# Designing a minibinder for the DRBM domain of Ribonuclease 3

The target is the DRBM domain of Ribonuclease 3 from *Albidiferax ferrireducens*.

Target sequence: DPKTELQEWLQGRKMNLPLYRVVATLGAAHKQTFDVECEIVELNFLERGIGGSRRAGEQAAAAAMLQTLKA

Starting binder: SEEVRERKIRRAKEVGRRMAARFREEAERRARERGEIPRIPLEELDAELLRKLRLVERVAKRLLDKLGAENVTLGDLAIEIIELFKKLADKVFQ

Predicted structure:
Amino acid sequence: DPKTELQEWLQGRKMNLPLYRVVATLGAAHKQTFDVECEIVELNFLERGIGGSRRAGEQAAAAAMLQTLKA
Amino acid sequence: SEEVRERKIRRAKEVGRRMAARFREEAERRARERGEIPRIPLEELDAELLRKLRLVERVAKRLLDKLGAENVTLGDLAIEIIELFKKLADKVFQ
């Protein structure tokens, strides 16, 4: 679970939790796509993820952030 | 590998530049929107930010050499870089 893993990474380093926000929603009402931004404020890092729900978008953004942090 | 080391140094410098830019933008925003005069002149802030940016490469090289480039993540580098800007924030905004 990327959101949980990212949260644990940040808490282990005594940093604030990531901020998630929906930057866009696309598609018809019954088939929406959510474009979500994940921000680590202390690091000034931003990553984006897309999903069929807000939570799925947040998970995708968190996964992208973890890939960046682990590079 | 040397390629990995050079890539991580480049990425660390990018992180530092973004932190410096954000720092400078916030200082200008406070002066313009809140009427807060920074505790140091903006020209002096720019000089301090340039000094911090020069230190970013040195800090990154030291960490990569100490721990081995393959063992150091961008997250590790970013945490070290934050420390370079910490005292400047106290000086400028307090």
């Amino acid at each position: 679970d990327p959101k949980t893993e990212l949260q644990e990474w940040l808490q282990g380093r005594k940093m604030n939790l990531p901020l998630y926000r929906v930057v866009a929603t696309l598609g018809a009402a019954h088939k929406q796509t959510f474009d979500v931004e994940c921000e680590i404020v202390e690091l000034n890092f931003l990553e984006r993820g897309i999903g069929g729900s807000r939570r799925a978008g947040e998970q995708a953004a968190a996964a992208a952030m973890l890939q960046t942090l682990k590079a | 590998s040397e390629e990995v080391r050079e890539r991580k140094i480049r990425r660390a410098k990018e992180v530092g530049r973004r932190m410096a830019a954000r720092f400078r933008e916030e200082a200008e925003r406070r002066a313009r929107e809140r009427g807060e005069i920074p505790r140091i002149p903006l020209e002096e802030l720019d000089a301090e930010l340039l000094r911090k940016l020069r230190l970013v490469e040195r800090v990154a090289k030291r960490l990569l050499d100490k721990l081995g480039a393959e063992n150091v993540t961008l997250g590790d580098l970013a945490i070290e870089i934050i420390e370079l800007f910490k005292k400047l924030a106290d000086k400028v905004f307090q």

Nothing here is measured in a lab: every structure and every effect comes from a computational prediction of the interface.

## Helix 3 and the target's C-terminal end

Q: The first step is L74S, in the binder's helix 3. What does a small polar side chain do here?

A: It underperforms the starting design in silico. Leucine rests against target F45, while its backbone hydrogen-bonds to that of target A71. Serine keeps only the backbone bond. Binder R11 now reaches target F45 and binder D76 pairs with target R13, but binder V15 and M19 lose their hydrophobic contacts. The lost packing probably outweighs the gains.

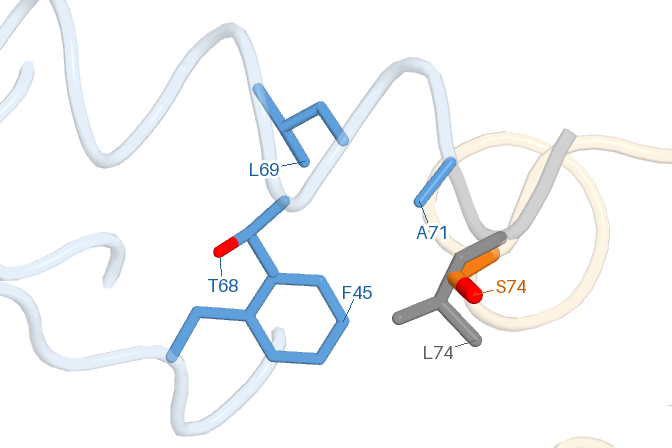
L74S, with the old side chain in gray, the new one in orange, and target F45, T68, L69 and A71 in blue. Throughout, dashed lines are the polar contacts of just the one model drawn; the text goes by what most predictions agree on, which may be fewer bonds.

Q: What happens when A78G removes a methyl group one turn further along helix 3?

A: Computed binding goes down. Alanine sits against target L43, whereas the glycine variant cannot be placed reliably on the target. Glycine may cost both that contact and some helix stability.

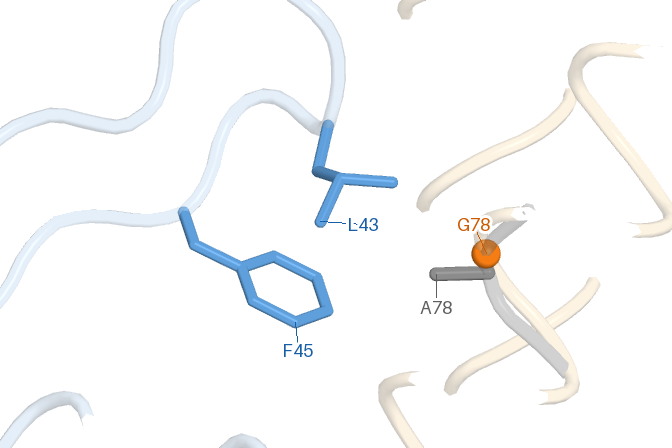
A78G beside target L43 and F45.

Q: How does G75W, which puts the largest side chain near the start of helix 3, affect the complex?

A: It is predicted to destabilize the complex severely. Glycine comes close enough to target L69 for their backbones to hydrogen-bond. Tryptophan yields no dependable arrangement, plausibly because its rings prevent so close an approach.

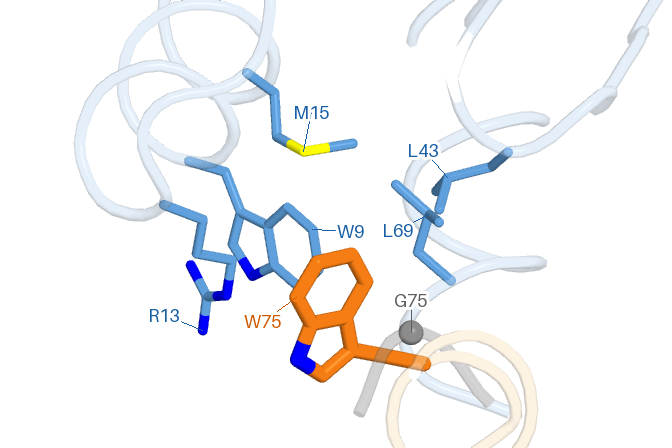
G75W with target W9, R13, M15, L43 and L69.

## Around target L43, N44 and F45

Q: In helix 1, R22D reverses a charge. Which way does computed binding move?

A: It goes down. The long arginine lies against target N44, and with aspartate the binding mode becomes uncertain. A shorter reach could be responsible, as could negative charge near target E39.

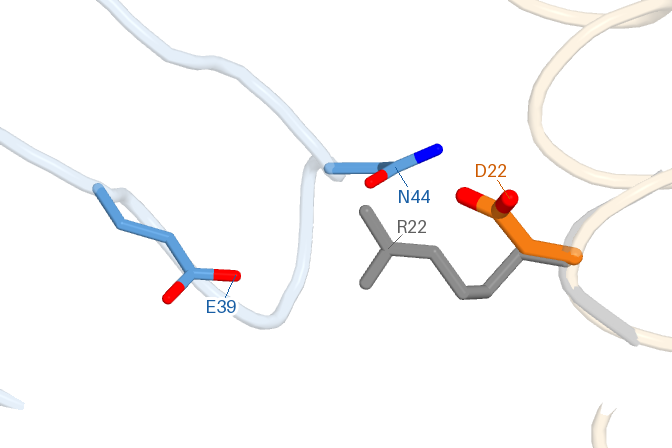
R22D laid onto the earlier design's pose, with target E39 and N44.

Q: L74M exchanges one hydrophobic side chain for another in helix 3. How does it compare?

A: Methionine underperforms in silico. The prediction settles on no trustworthy placement, so its contacts are unknown. Taken with serine, this suggests that leucine's branched shape matters against target F45, along with its hydrophobicity.

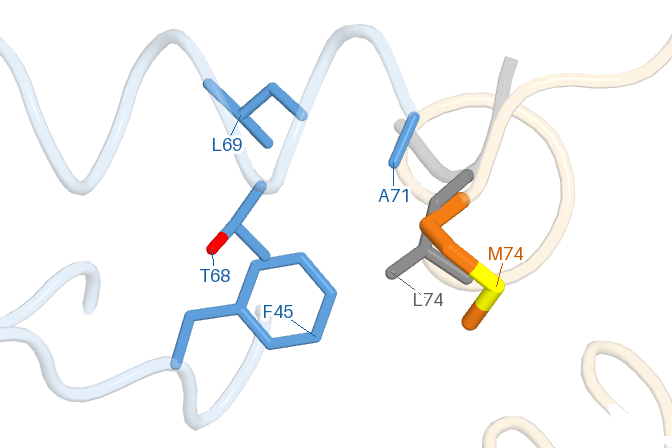
L74M among target F45, T68, L69 and A71.

Q: What about A78R, a long, charged side chain in helix 3?

A: This substitution is predicted to destabilize the complex, so the starting design remains the best so far. No convincing docked structure emerges. Arginine is probably too large and polar for the spot where alanine meets target L43.

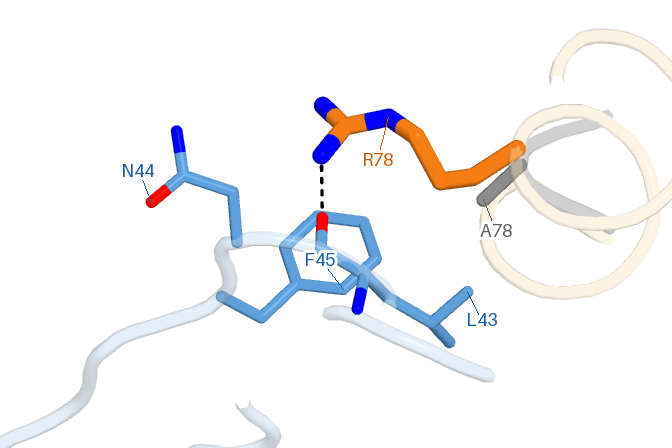
A78R with target L43, N44 and F45.

Q: M19H brings a polar ring into helix 1. What is the effect?

A: It outperforms the starting design in silico and is carried forward. Methionine leans on target L43, while histidine hydrogen-bonds to target N44, whose amide seems to suit a polar partner. Elsewhere, binder D76 gains a salt bridge to target R13, binder T73 loses its bond to the backbone of target L69, and binder I82 leaves target E42.

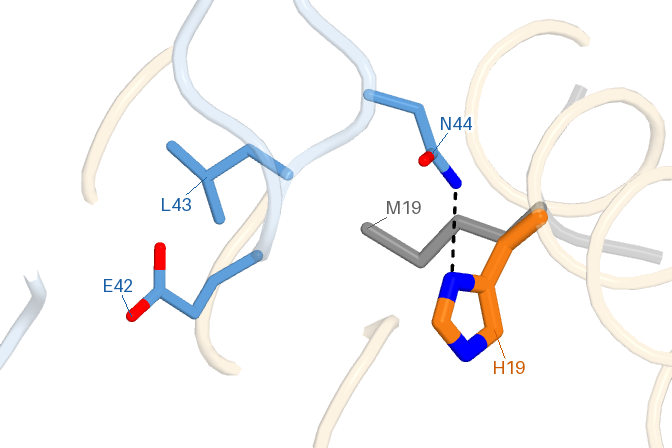
M19H next to target E42, L43 and N44.

Q: With H19 in place, V15L enlarges a helix 1 side chain by one carbon. How does it fare?

A: Computed binding drops. Both valine and leucine touch target F45. The binder's T73 backbone contact with target L69 returns and its D76 salt bridge disappears, but this exchange does not clearly explain the result.

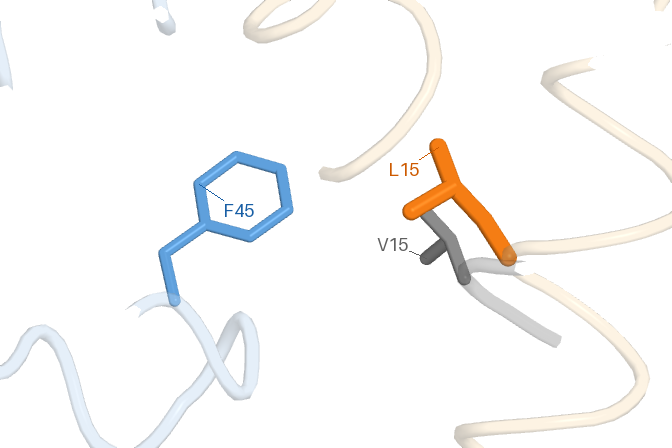
V15L beside target F45.

## The face of helix 3

Q: What follows when L74D introduces a negative charge?

A: Computed binding falls steeply. Aspartate keeps the backbone bond to target A71 and nestles against that residue, but gives up target F45. New hydrogen bonds from binder K8 and T73 to the target backbone do not compensate. A carboxylate is likely costly beside an aromatic ring, where it has less access to water.

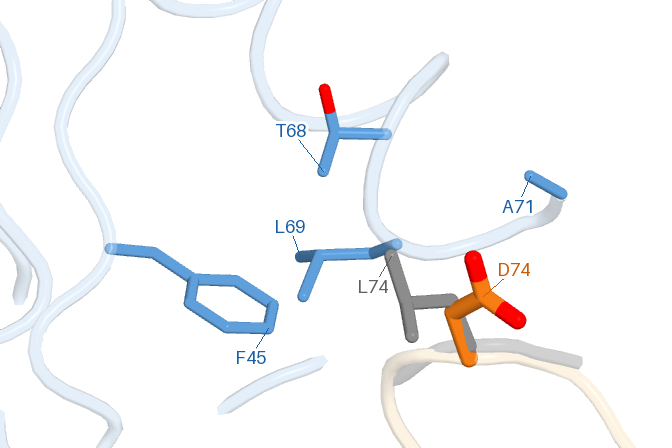
L74D with target F45, T68, L69 and A71.

Q: A78F offers the target an aromatic ring. How does the complex respond?

A: The variant underperforms in silico. In the best design so far, alanine touches both target L43 and F45. Phenylalanine touches only F45, and binder L74 shifts from F45 to target T68 and A71. The ring appears to displace a useful neighbor.

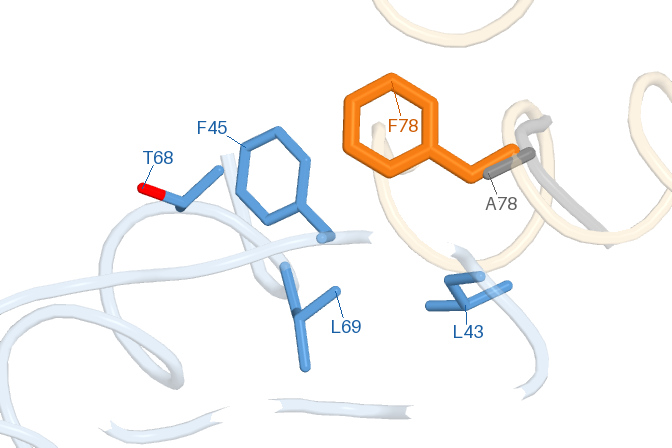
A78F among target L43, F45, T68 and L69.

Q: What does A78G do now that the binder carries H19?

A: It is predicted to destabilize the complex greatly. The methyl group that meets target L43 and F45 is gone, and the binder has no well-defined position. This site seems to need filling, though only by something small.

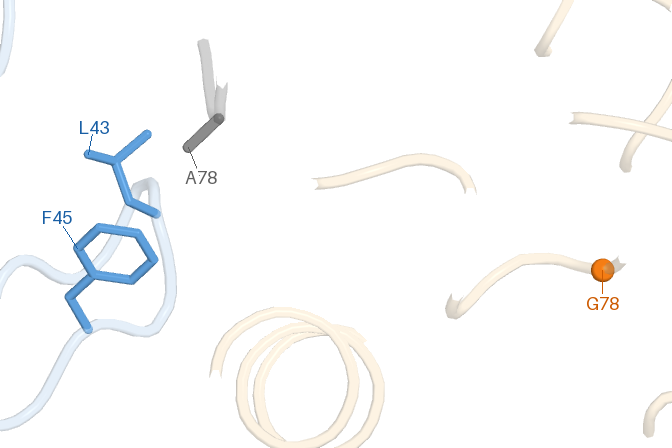
A78G superimposed on the earlier design's pose, with target L43 and F45.

Q: D76F trades a charge for a hydrophobic ring. What comes of this step?

A: It underperforms by a wide margin in silico. Aspartate forms a salt bridge with target R13, which phenylalanine cannot do, and the variant's placement is unreliable. The starting design docks without that bridge, so the bulky ring may itself be part of the problem.

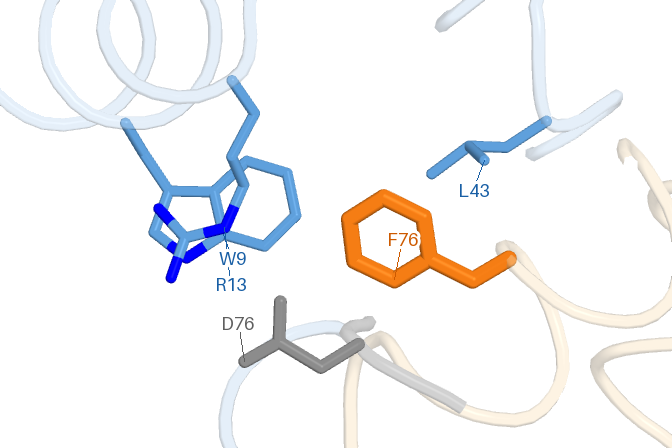
D76F overlaid on the earlier design's pose, with target W9, R13 and L43.

## Helix 2 and the region around target E42 and N44

Q: L55D places an acidic residue in the binder's helix 2. Does computed binding change?

A: It stays about level, and L55 is retained. Neither side chain has a lasting contact with the target. Binder H19 gains target L43 and binder T73 regains target L69, while the salt bridges from binder R22 to target E39 and from binder D76 to target R13 vanish. Those bridges seem replaceable.

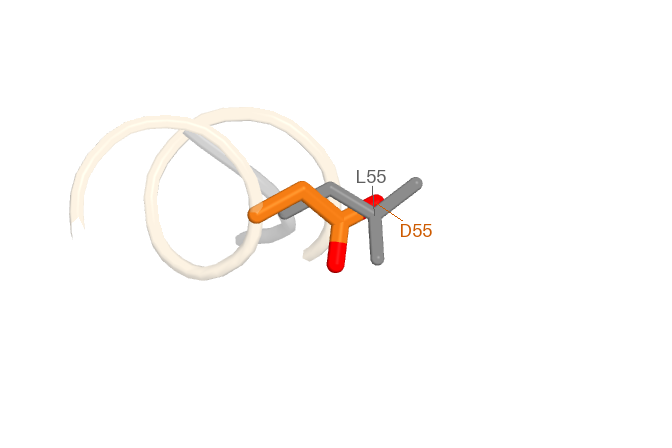
L55D, with no target residue near enough to draw.

Q: Further along helix 3, what does the larger side chain of I82Y do?

A: It is predicted to stabilize the complex, and joins M19H in the best design so far. Isoleucine reaches only target L43, whereas tyrosine spans target M15, E42 and L43, apparently finding room for a broad ring. Binder R18 adds contact with target F45, binder H19 with target L43, and binder T73 with the backbone of target L69. The binder's D76 salt bridge is lost, again suggesting that it is dispensable.

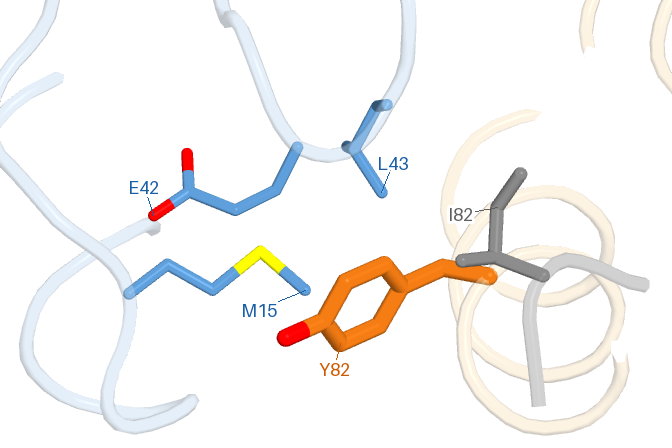
I82Y with target M15, E42 and L43.

Q: R22E reverses the helix 1 charge with a longer acid than aspartate. How does it perform?

A: It underperforms in silico. Arginine now both lies along target N44 and hydrogen-bonds to it, while glutamate only grazes it. The results with both acids suggest a preference for arginine's reach, hydrogen-bond donors or positive charge.

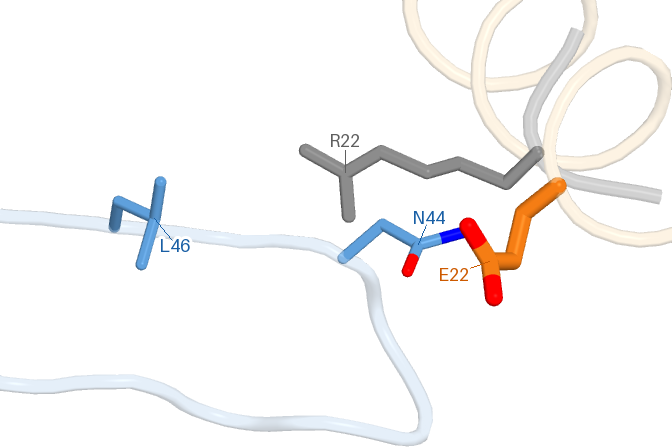
R22E near target N44 and L46.

Q: What is the effect of V59I, which adds a carbon in helix 2?

A: Computed binding is essentially unchanged, and V59 stays. Neither residue engages the target consistently and no contacts change elsewhere, as might be expected of a conservative substitution away from the interface.

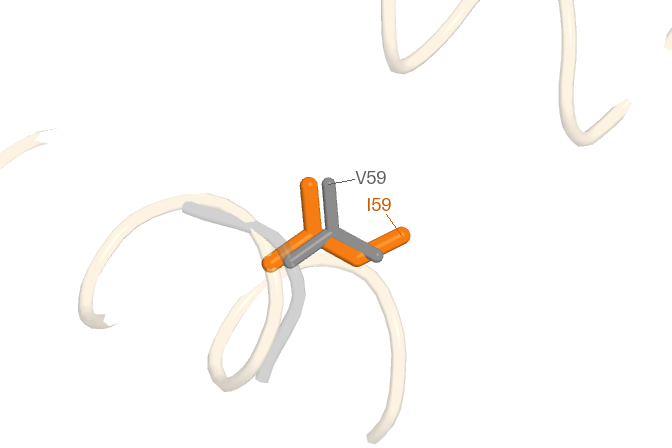
V59I, with no target residue close enough to show.

## The neighbors of target F45

Q: A78Y puts a tyrosine one turn before binder Y82. What happens?

A: Computed binding goes down sharply. Tyrosine touches target L43 and F45 just as alanine does, but binder V15, R18 and L74 all lose their hold on F45. As with phenylalanine, the bulk probably crowds out the surrounding packing.

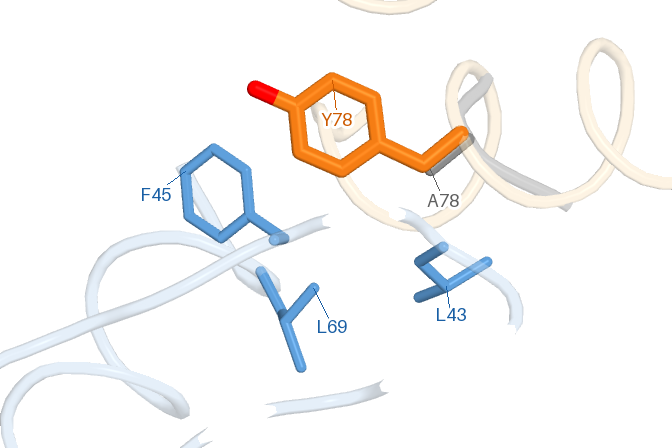
A78Y with target L43, F45 and L69.

Q: R11F replaces a charged helix 1 residue with an aromatic one. How does that compare with the best design so far?

A: It is predicted to destabilize the complex strongly and is not kept. Arginine merely brushes target T68 and A71. Phenylalanine settles on target F45, and binder L74 gains packing against target A71. However, binder R18 loses its contacts with target N44 and F45, including a hydrogen bond to the N44 backbone. The ring seems to compete with a more valuable residue.

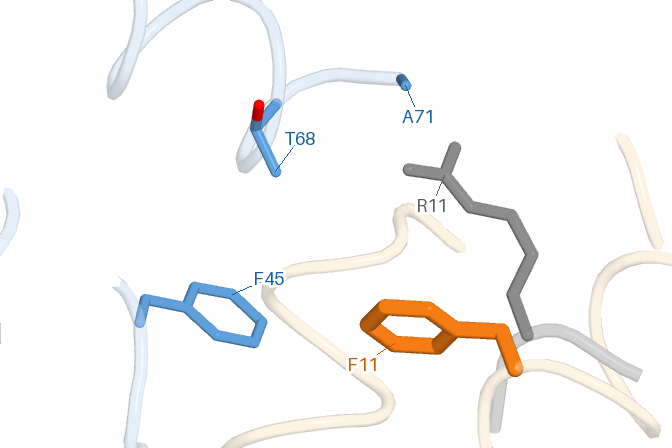
R11F beside target F45, T68 and A71.

## The whole interface

The best design overall carries M19H and I82Y. It far outperforms the starting design in silico, and its interface is predicted with confidence.

Final binder: SEEVRERKIRRAKEVGRRHAARFREEAERRARERGEIPRIPLEELDAELLRKLRLVERVAKRLLDKLGAENVTLGDLAIEIYELFKKLADKVFQ

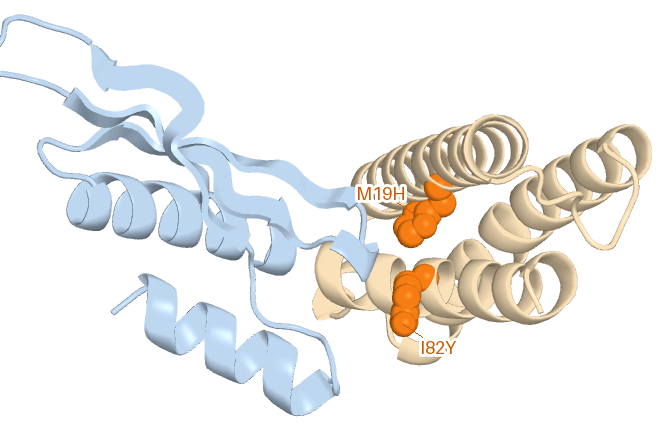
The final complex, with the target in pale blue, the binder in pale orange, and the side chains changed by M19H and I82Y as orange spheres.

The predictions favor a binder whose helices 1 and 3 close around target L43, N44 and F45. Target F45 is best served by compact hydrophobic side chains: valine at binder position 15, leucine at 74 and alanine at 78. Target N44 suits hydrogen-bonding partners, here binder R18, H19 and R22. Binder I79 covers target W9, R13, M15 and L43, and beside it a broad tyrosine is favored at position 82. Binder T73, L74 and G75 hydrogen-bond to the target's C-terminal backbone, where glycine's small size probably helps.

The predictions disfavor bulk at binder positions 75 and 78, glycine at 78, acids at 22, polar residues or methionine at 74, leucine at 15, and phenylalanine at 11 or 76. Around target F45 in particular, they favor preserving the existing packing over adding a ring that displaces its neighbors.